The target is a nucleoside 2-deoxyribosyltransferase from Candidatus Beckwithbacteria: MKIHFMADLQGDQENYKRIINCIRKLGHTVITEHAAVRKYEDVKKETLEETQVYVKKMQNWLQQADIVVVETTTAGISIGFEIALALQYGKQVITIYKPNLENKAYVICGVDIERLQVVTYNDDNLEASLRLALGYAQEQVKTRFTMILSPDINAYLNQISRRGSNRSEYIRHLIRQDMKKKRQK

The starting design is a 67-residue helical minibinder: SSEYLASLSALEALDRAEREGSFAAVIFASLKIREKNSDDEIAEILTQILRAPSPDDAFDVLRRVAS

Folding the sequences together gives this model.
């Protein structure tokens, strides 16, 4: 699976490298690892244009990813906003954090948001925790999709059904044909 | 609870996030903001958040957008 990794740049970047290496060891491709290498002090010096370029790249990486893994031990506002973006793109999101009695990150543990996993970890169980979370997320990538149909689309699909065709297979067929066109680039 | 947070407006969720340090409330507020904005508008909002000089300034960006 293609993984987009996110984390607060002011967190433990050596730990982020361990997480990324573990994800790769489990057989996934990590397409973005800049949270482990970008320095907060250098990011603060970026021009407006440099930030705009980064944001466009990040939106594209979110669209490419199958799964998003987020280290949230020290996460702030921007990471919360980016999680919301990933969820709106229909991605499976895994948040992982180290529990801390003074940190209210555990307040999220009762949250029931579709496609969002909230996982605690420590240095001893990182691989086991990621294996379970990624395994579950990978199964969910084969997804059910629900949409509201306009009256004209609904009427047309009803005609397809009355002719004995499977509506879901018809829609999948159209999407597969469009995918073939895009690959001819 | 998730149902309660989902019932709040974006501004109400942000107020709760600020008072309680609730990361969940930030996520719910951000989902509501995302629903109302195009990809280009979202890119502009995220640019402002990332360039904010402090967490309080980043929070203020979300409040202004949510109003």

The site spans a target helix running through T51 and V55, another running from I77 to Y89, and nearby loops, including A105 to I113. The binder meets it mainly with helices 3 and 4. All structures and binding outcomes here come from computation rather than measurement.

Each step mutates the working design, the best so far, and is compared with it. Mutations always name binder residues.

Does E20P/F59Y strengthen or weaken the predicted complex?

Result: It weakens it. Position 20, in helix 2, has no lasting target contact either way, though proline can disrupt a helix. In helix 5, F59 rests against the target's I77, which the more polar tyrosine only grazes. Either mutation could be responsible, and both are dropped.

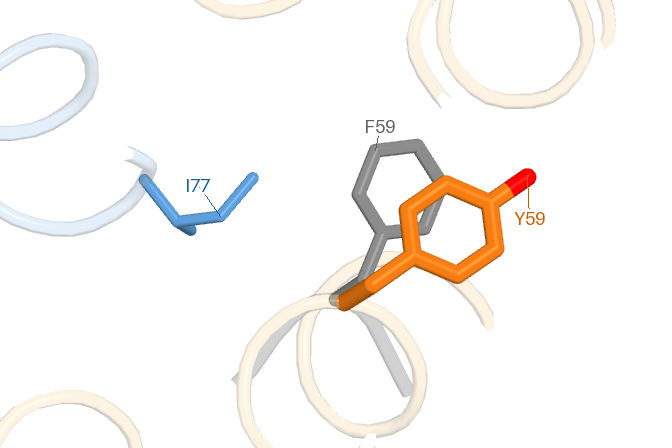
F59Y beside the target's I77, with the old side chain in gray, the new one in orange and target residues in blue. The close-ups each come from a single predicted structure, whose polar contacts are dashed; the description keeps to bonds found in a majority of the models.

Is predicted binding better after V26H/I27V, or not?

Result: Not better; about the same. In helix 3, H26 keeps valine's contacts with the target's I77 and G80 and adds a hydrogen bond to the I77 backbone. The shorter V27 holds the target's I83 but loses G80. Gain and loss may cancel, and the working design stands.

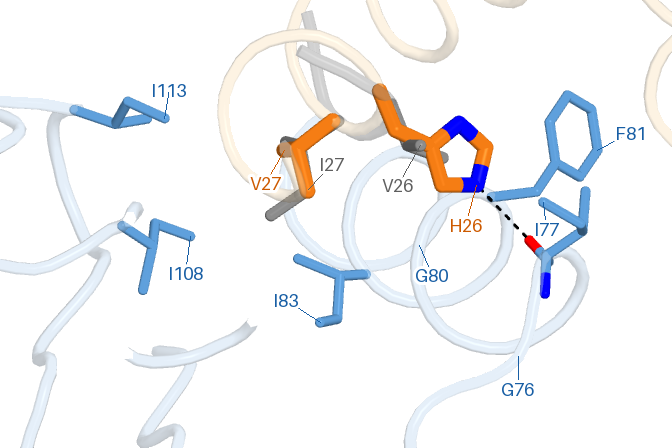
V26H and I27V near the target's I77, G80 and I83.

Can F23Y/S30T be regarded as beneficial for modelled engagement of the target?

Result: No, it is detrimental. F23, in helix 3, nestles among the target's T72, A75, I79, G80, I83 and I108. Tyrosine hydrogen-bonds to T72 but loses I79 and G80, so its hydroxyl may fit this largely nonpolar pocket poorly. T30 adds the target's A84 to serine's contact with F81. Their effects cannot be separated, and neither is kept.

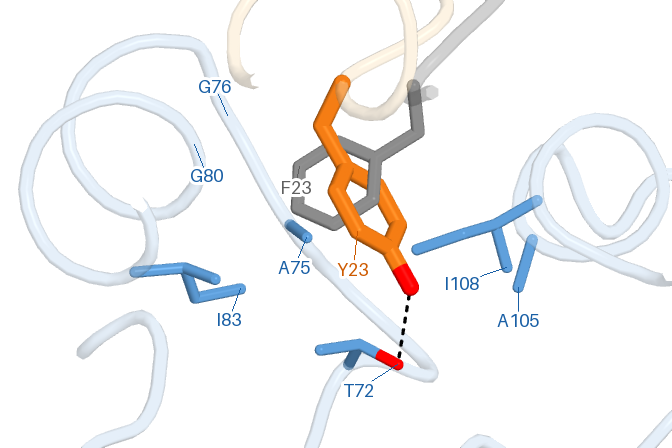
F23Y among the target's T72, A75, G80, I83 and I108.

Is the E20Q/S30M variant a predicted improvement over the working design?

Result: No, it is a step backward. Position 20 stays clear of the target. M30 touches the target's A84 as well as F81, but the binder's S2, L46 and L62 lose contacts. Extra bulk at position 30 may unsettle the fit, though E20Q could also contribute. Both are discarded.

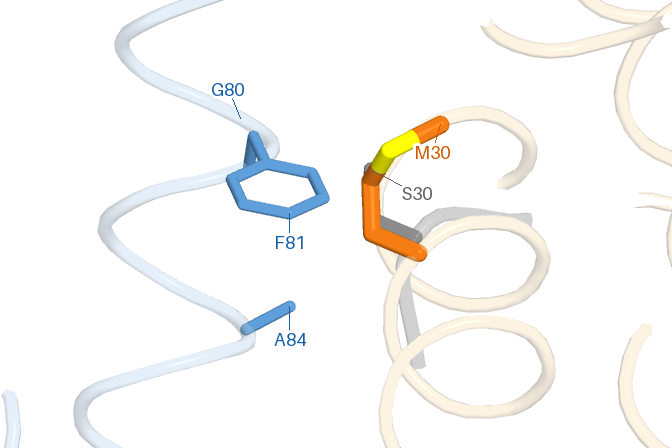
S30M beside the target's G80, F81 and A84.

Does L31W/D39E strengthen or weaken the modelled complex?

Result: It weakens it greatly. In helix 3, W31 keeps the target's Q88 but trades A84 for L87. In helix 4, D39 bonds to the target's Q59 through its backbone, while E39 bonds to Q59 and Y89. Despite new hydrogen bonds, the binder's F23 and L46 lose packing, perhaps because the larger side chains shift the helices. Neither mutation is kept.

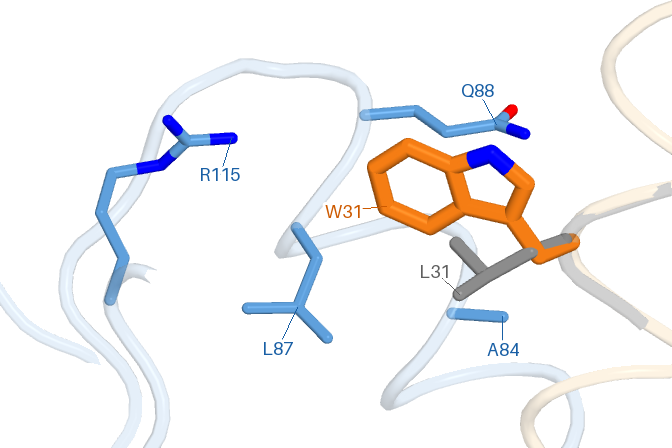
L31W near the target's A84, L87 and Q88.

Is binding expected to be better after L31M/L46K, or not?

Result: Not better; essentially unchanged. M31 keeps the target's A84 and loses Q88. In helix 4, K46 retains leucine's contacts with the target's V55 and F81, trades M58 for L85, and forms a salt bridge with E82. Lysine's long hydrocarbon stem may stand in for leucine while its charge finds a partner. The working design stays.

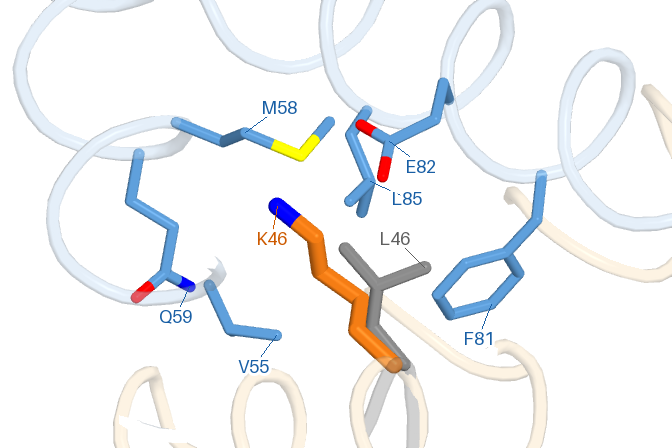
L46K among the target's V55, M58, F81, E82 and L85.

Can A24D/A58E be regarded as beneficial for predicted engagement of the target?

Result: Yes, it is beneficial. Near the start of helix 3, A24 simply touches the target's I108. D24 instead hydrogen-bonds to the backbone of C109 and G110 and lies against C109 and V111; a carboxylate is a natural partner for a loop's exposed amides. The binder's G21 and F23 also gain backbone bonds to the target's V107, and V26 reaches Y106.

In helix 5, E58 touches the target's I77 as alanine did. The loop contacts suggest a role for D24, but it is not tested alone. Both mutations join the working design.

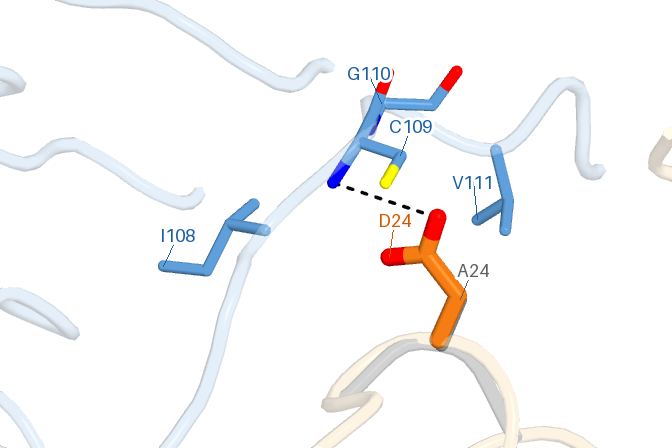
A24D against the target loop from I108 to V111.

Is the S30M/T47Y variant an improvement in predicted binding?

Result: No, it is a large step backward. M30 touches the target's F81, as serine does. In helix 4, Y47 adds the target's L48 to threonine's contact with T51, but the neighboring binder residue L46 loses M58 and E82, and F23 loses T72. Crowding by either larger side chain is plausible. Both are dropped.

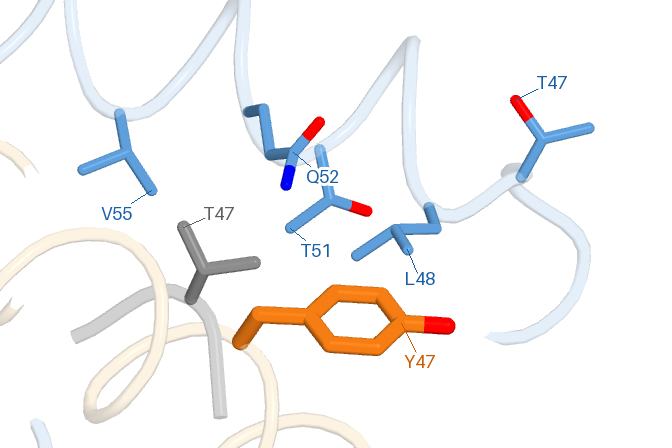
T47Y near the target's L48, T51, Q52 and V55.

Does T47I strengthen or weaken the computed complex?

Result: It weakens it. Isoleucine extends beyond the target's T51 to Q52 and V55. Yet helix 4 loses the D39 bond to the target's Q59, the D40 salt bridge with K56 and the L46 contact with E82. As with tyrosine, a bigger residue here may disturb how the helix sits. T47 stays.

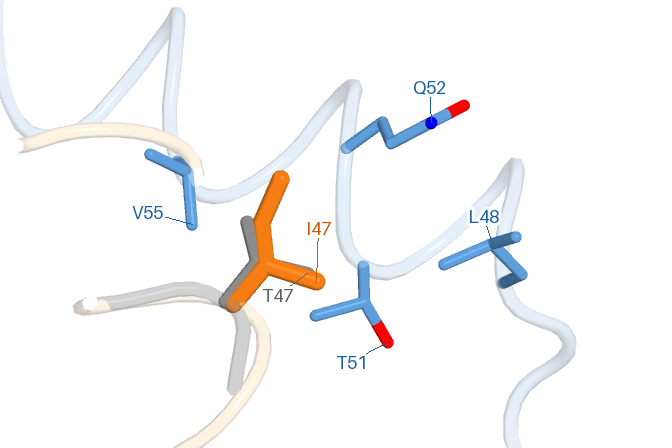
T47I beside the target's T51, Q52 and V55.

Is modelled binding better after R19D, or not?

Result: Not better; about level. Neither residue at this helix 2 position makes steady contact with the target, which probably explains why reversing the charge matters little. The binder's S2 gains a contact with the target's V111, but the mutation is not adopted.

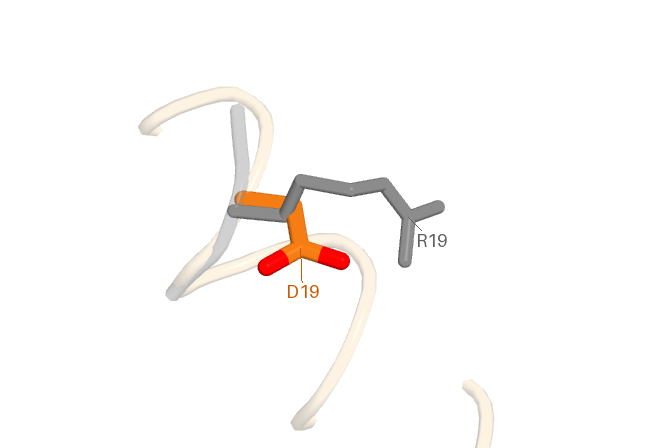
R19D, with no target residue close enough to draw.

Can S9T/E58A be regarded as beneficial for computed engagement of the target?

Result: No, it is detrimental. Position 9 lies in a loop clear of the target, and position 58 touches the target's I77 with either side chain. The contacts do not explain the loss. It hints that E58 is useful, but S9T could be the cause. Both are discarded.

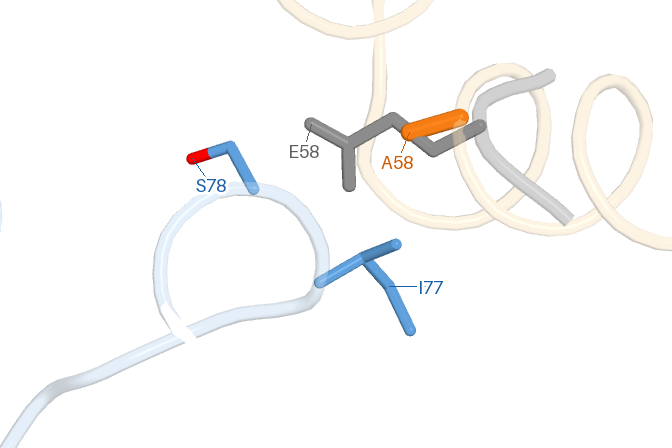
E58A beside the target's I77 and S78.

Is the A6R/F59L variant a predicted improvement over the working design?

Result: Yes, an improvement. In helix 1, A6 has no lasting target contact, whereas the long arginine reaches the backbone of the target's D112 and hydrogen-bonds to it. L59 gives up phenylalanine's packing on the target's I77 and Y106, only brushing I77, while the binder's F23 gains G76. The new bond may outweigh the lost packing, though neither mutation is isolated. Both are carried forward.

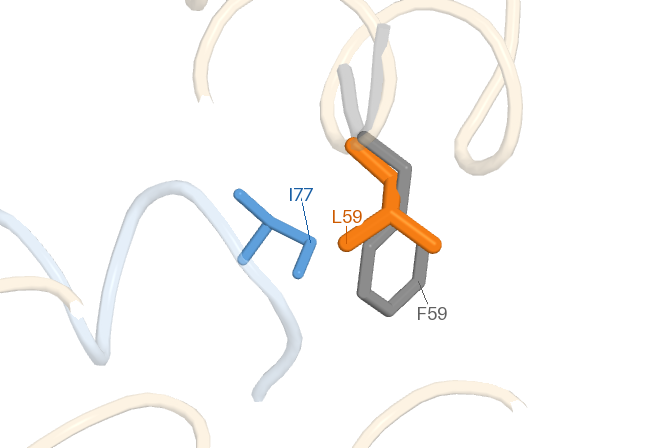
F59L near the target's I77, with the old binder laid onto the new pose.

Does V26A/E35K strengthen or weaken the predicted complex?

Result: It weakens it greatly. A26 keeps the target's I77 but loses G80 and Y106. Position 35, also in helix 3, only skims the target's Q88 with either charge. New hydrogen bonds form elsewhere, but the binder's F23, L46 and I49 lose packing. A gap at position 26 is a plausible cause, though the charge reversal may matter too. Neither is kept.

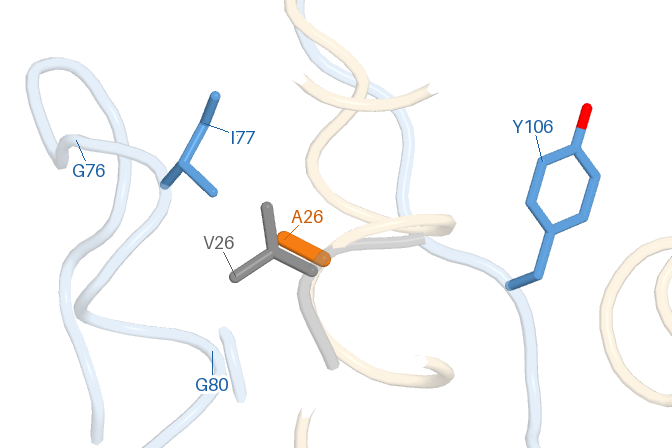
V26A among the target's G76, I77, G80 and Y106.

Is binding expected to be better after R34I, or not?

Result: Better, yes. In helix 3, R34 lies against the target's L85 and Q88 without a salt bridge. Isoleucine keeps both contacts and adds F81 and A84. A branched, nonpolar side chain apparently suits this hydrophobic face better than a charged one. R34I enters the working design.

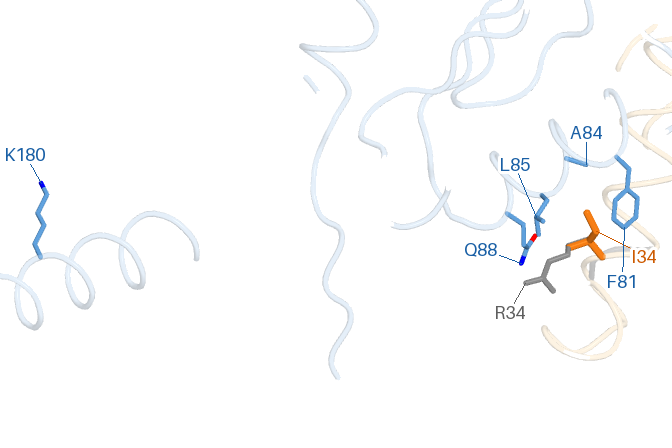
R34I against the target's F81, A84, L85 and Q88.

Can R51Q be regarded as beneficial for modelled engagement of the target?

Result: No, it is inconsequential. In helix 4, glutamine reproduces arginine's hydrogen bonds to the target's T51 and the backbone of E46 and T47, along with its packing on L48 and T51. Hydrogen bonding seems to matter here more than charge. R51 stays.

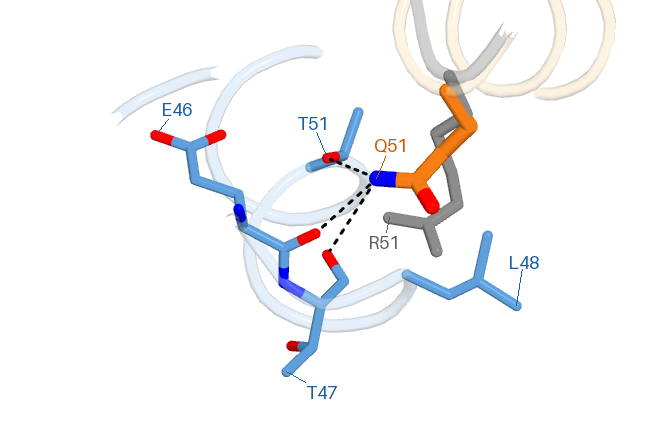
R51Q beside the target's E46, T47, L48 and T51.

Is the F28M variant an improvement in predicted binding?

Result: No, it is on par. In helix 3, methionine keeps phenylalanine's contact with the target's I113 and loses V111. An aromatic ring appears dispensable here, and the mutation is not adopted.

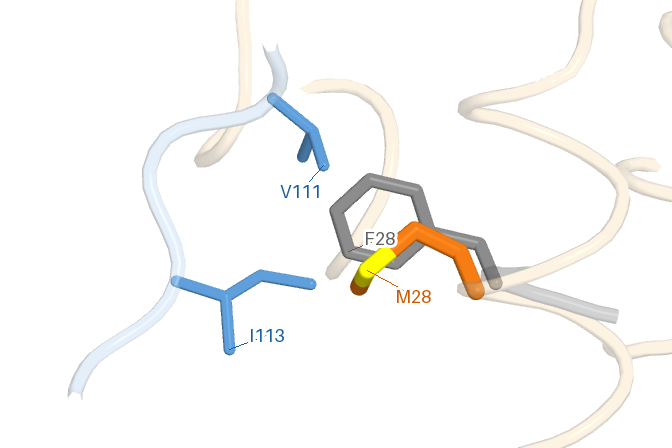
F28M near the target's V111 and I113.

The best design overall carries A6R/A24D/R34I/A58E/F59L. It is predicted to bind far better than the start, with a confidently modelled interface.

Its sequence is: SSEYLRSLSALEALDRAEREGSFDAVIFASLKIIEKNSDDEIAEILTQILRAPSPDDELDVLRRVAS

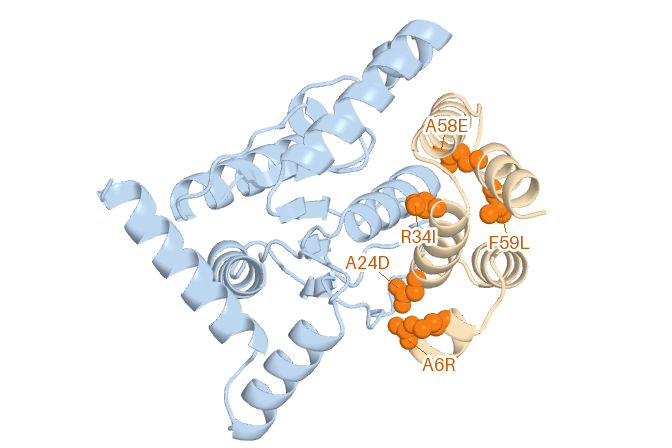
The whole final complex, with the target in pale blue, the binder in pale orange and side chains that differ from the start as orange spheres.

For this target, the predictions favor a nonpolar core over the helix bearing I77 and F81. The binder's F23 fills the neighboring pocket, V26 covers the target's G80, and I34 lies across F81, A84 and L85, with I42, I45, L46, I49 and L62 also gathered around F81. The isoleucine at 34 is the clearest single gain.

Around that core, the predictions favor polar side chains that reach target backbone: aspartate at 24 for the C109 to V111 loop, arginine at 6 for D112, and arginine or glutamine at 51 for E46 and T47. D24 and R6 each arrive with a partner mutation, E58 and L59 respectively, so their individual worth is inferred. Methionine at 28 and a charge reversal at 19 are tolerated.

The predictions argue against enlarging T47. With less certainty, because the mutations are paired, they also disfavor a larger residue at 30, tyrosine at 23, tryptophan at 31 and alanine at 26. Added contacts tend not to pay when the rest of the interface loosens to accommodate them.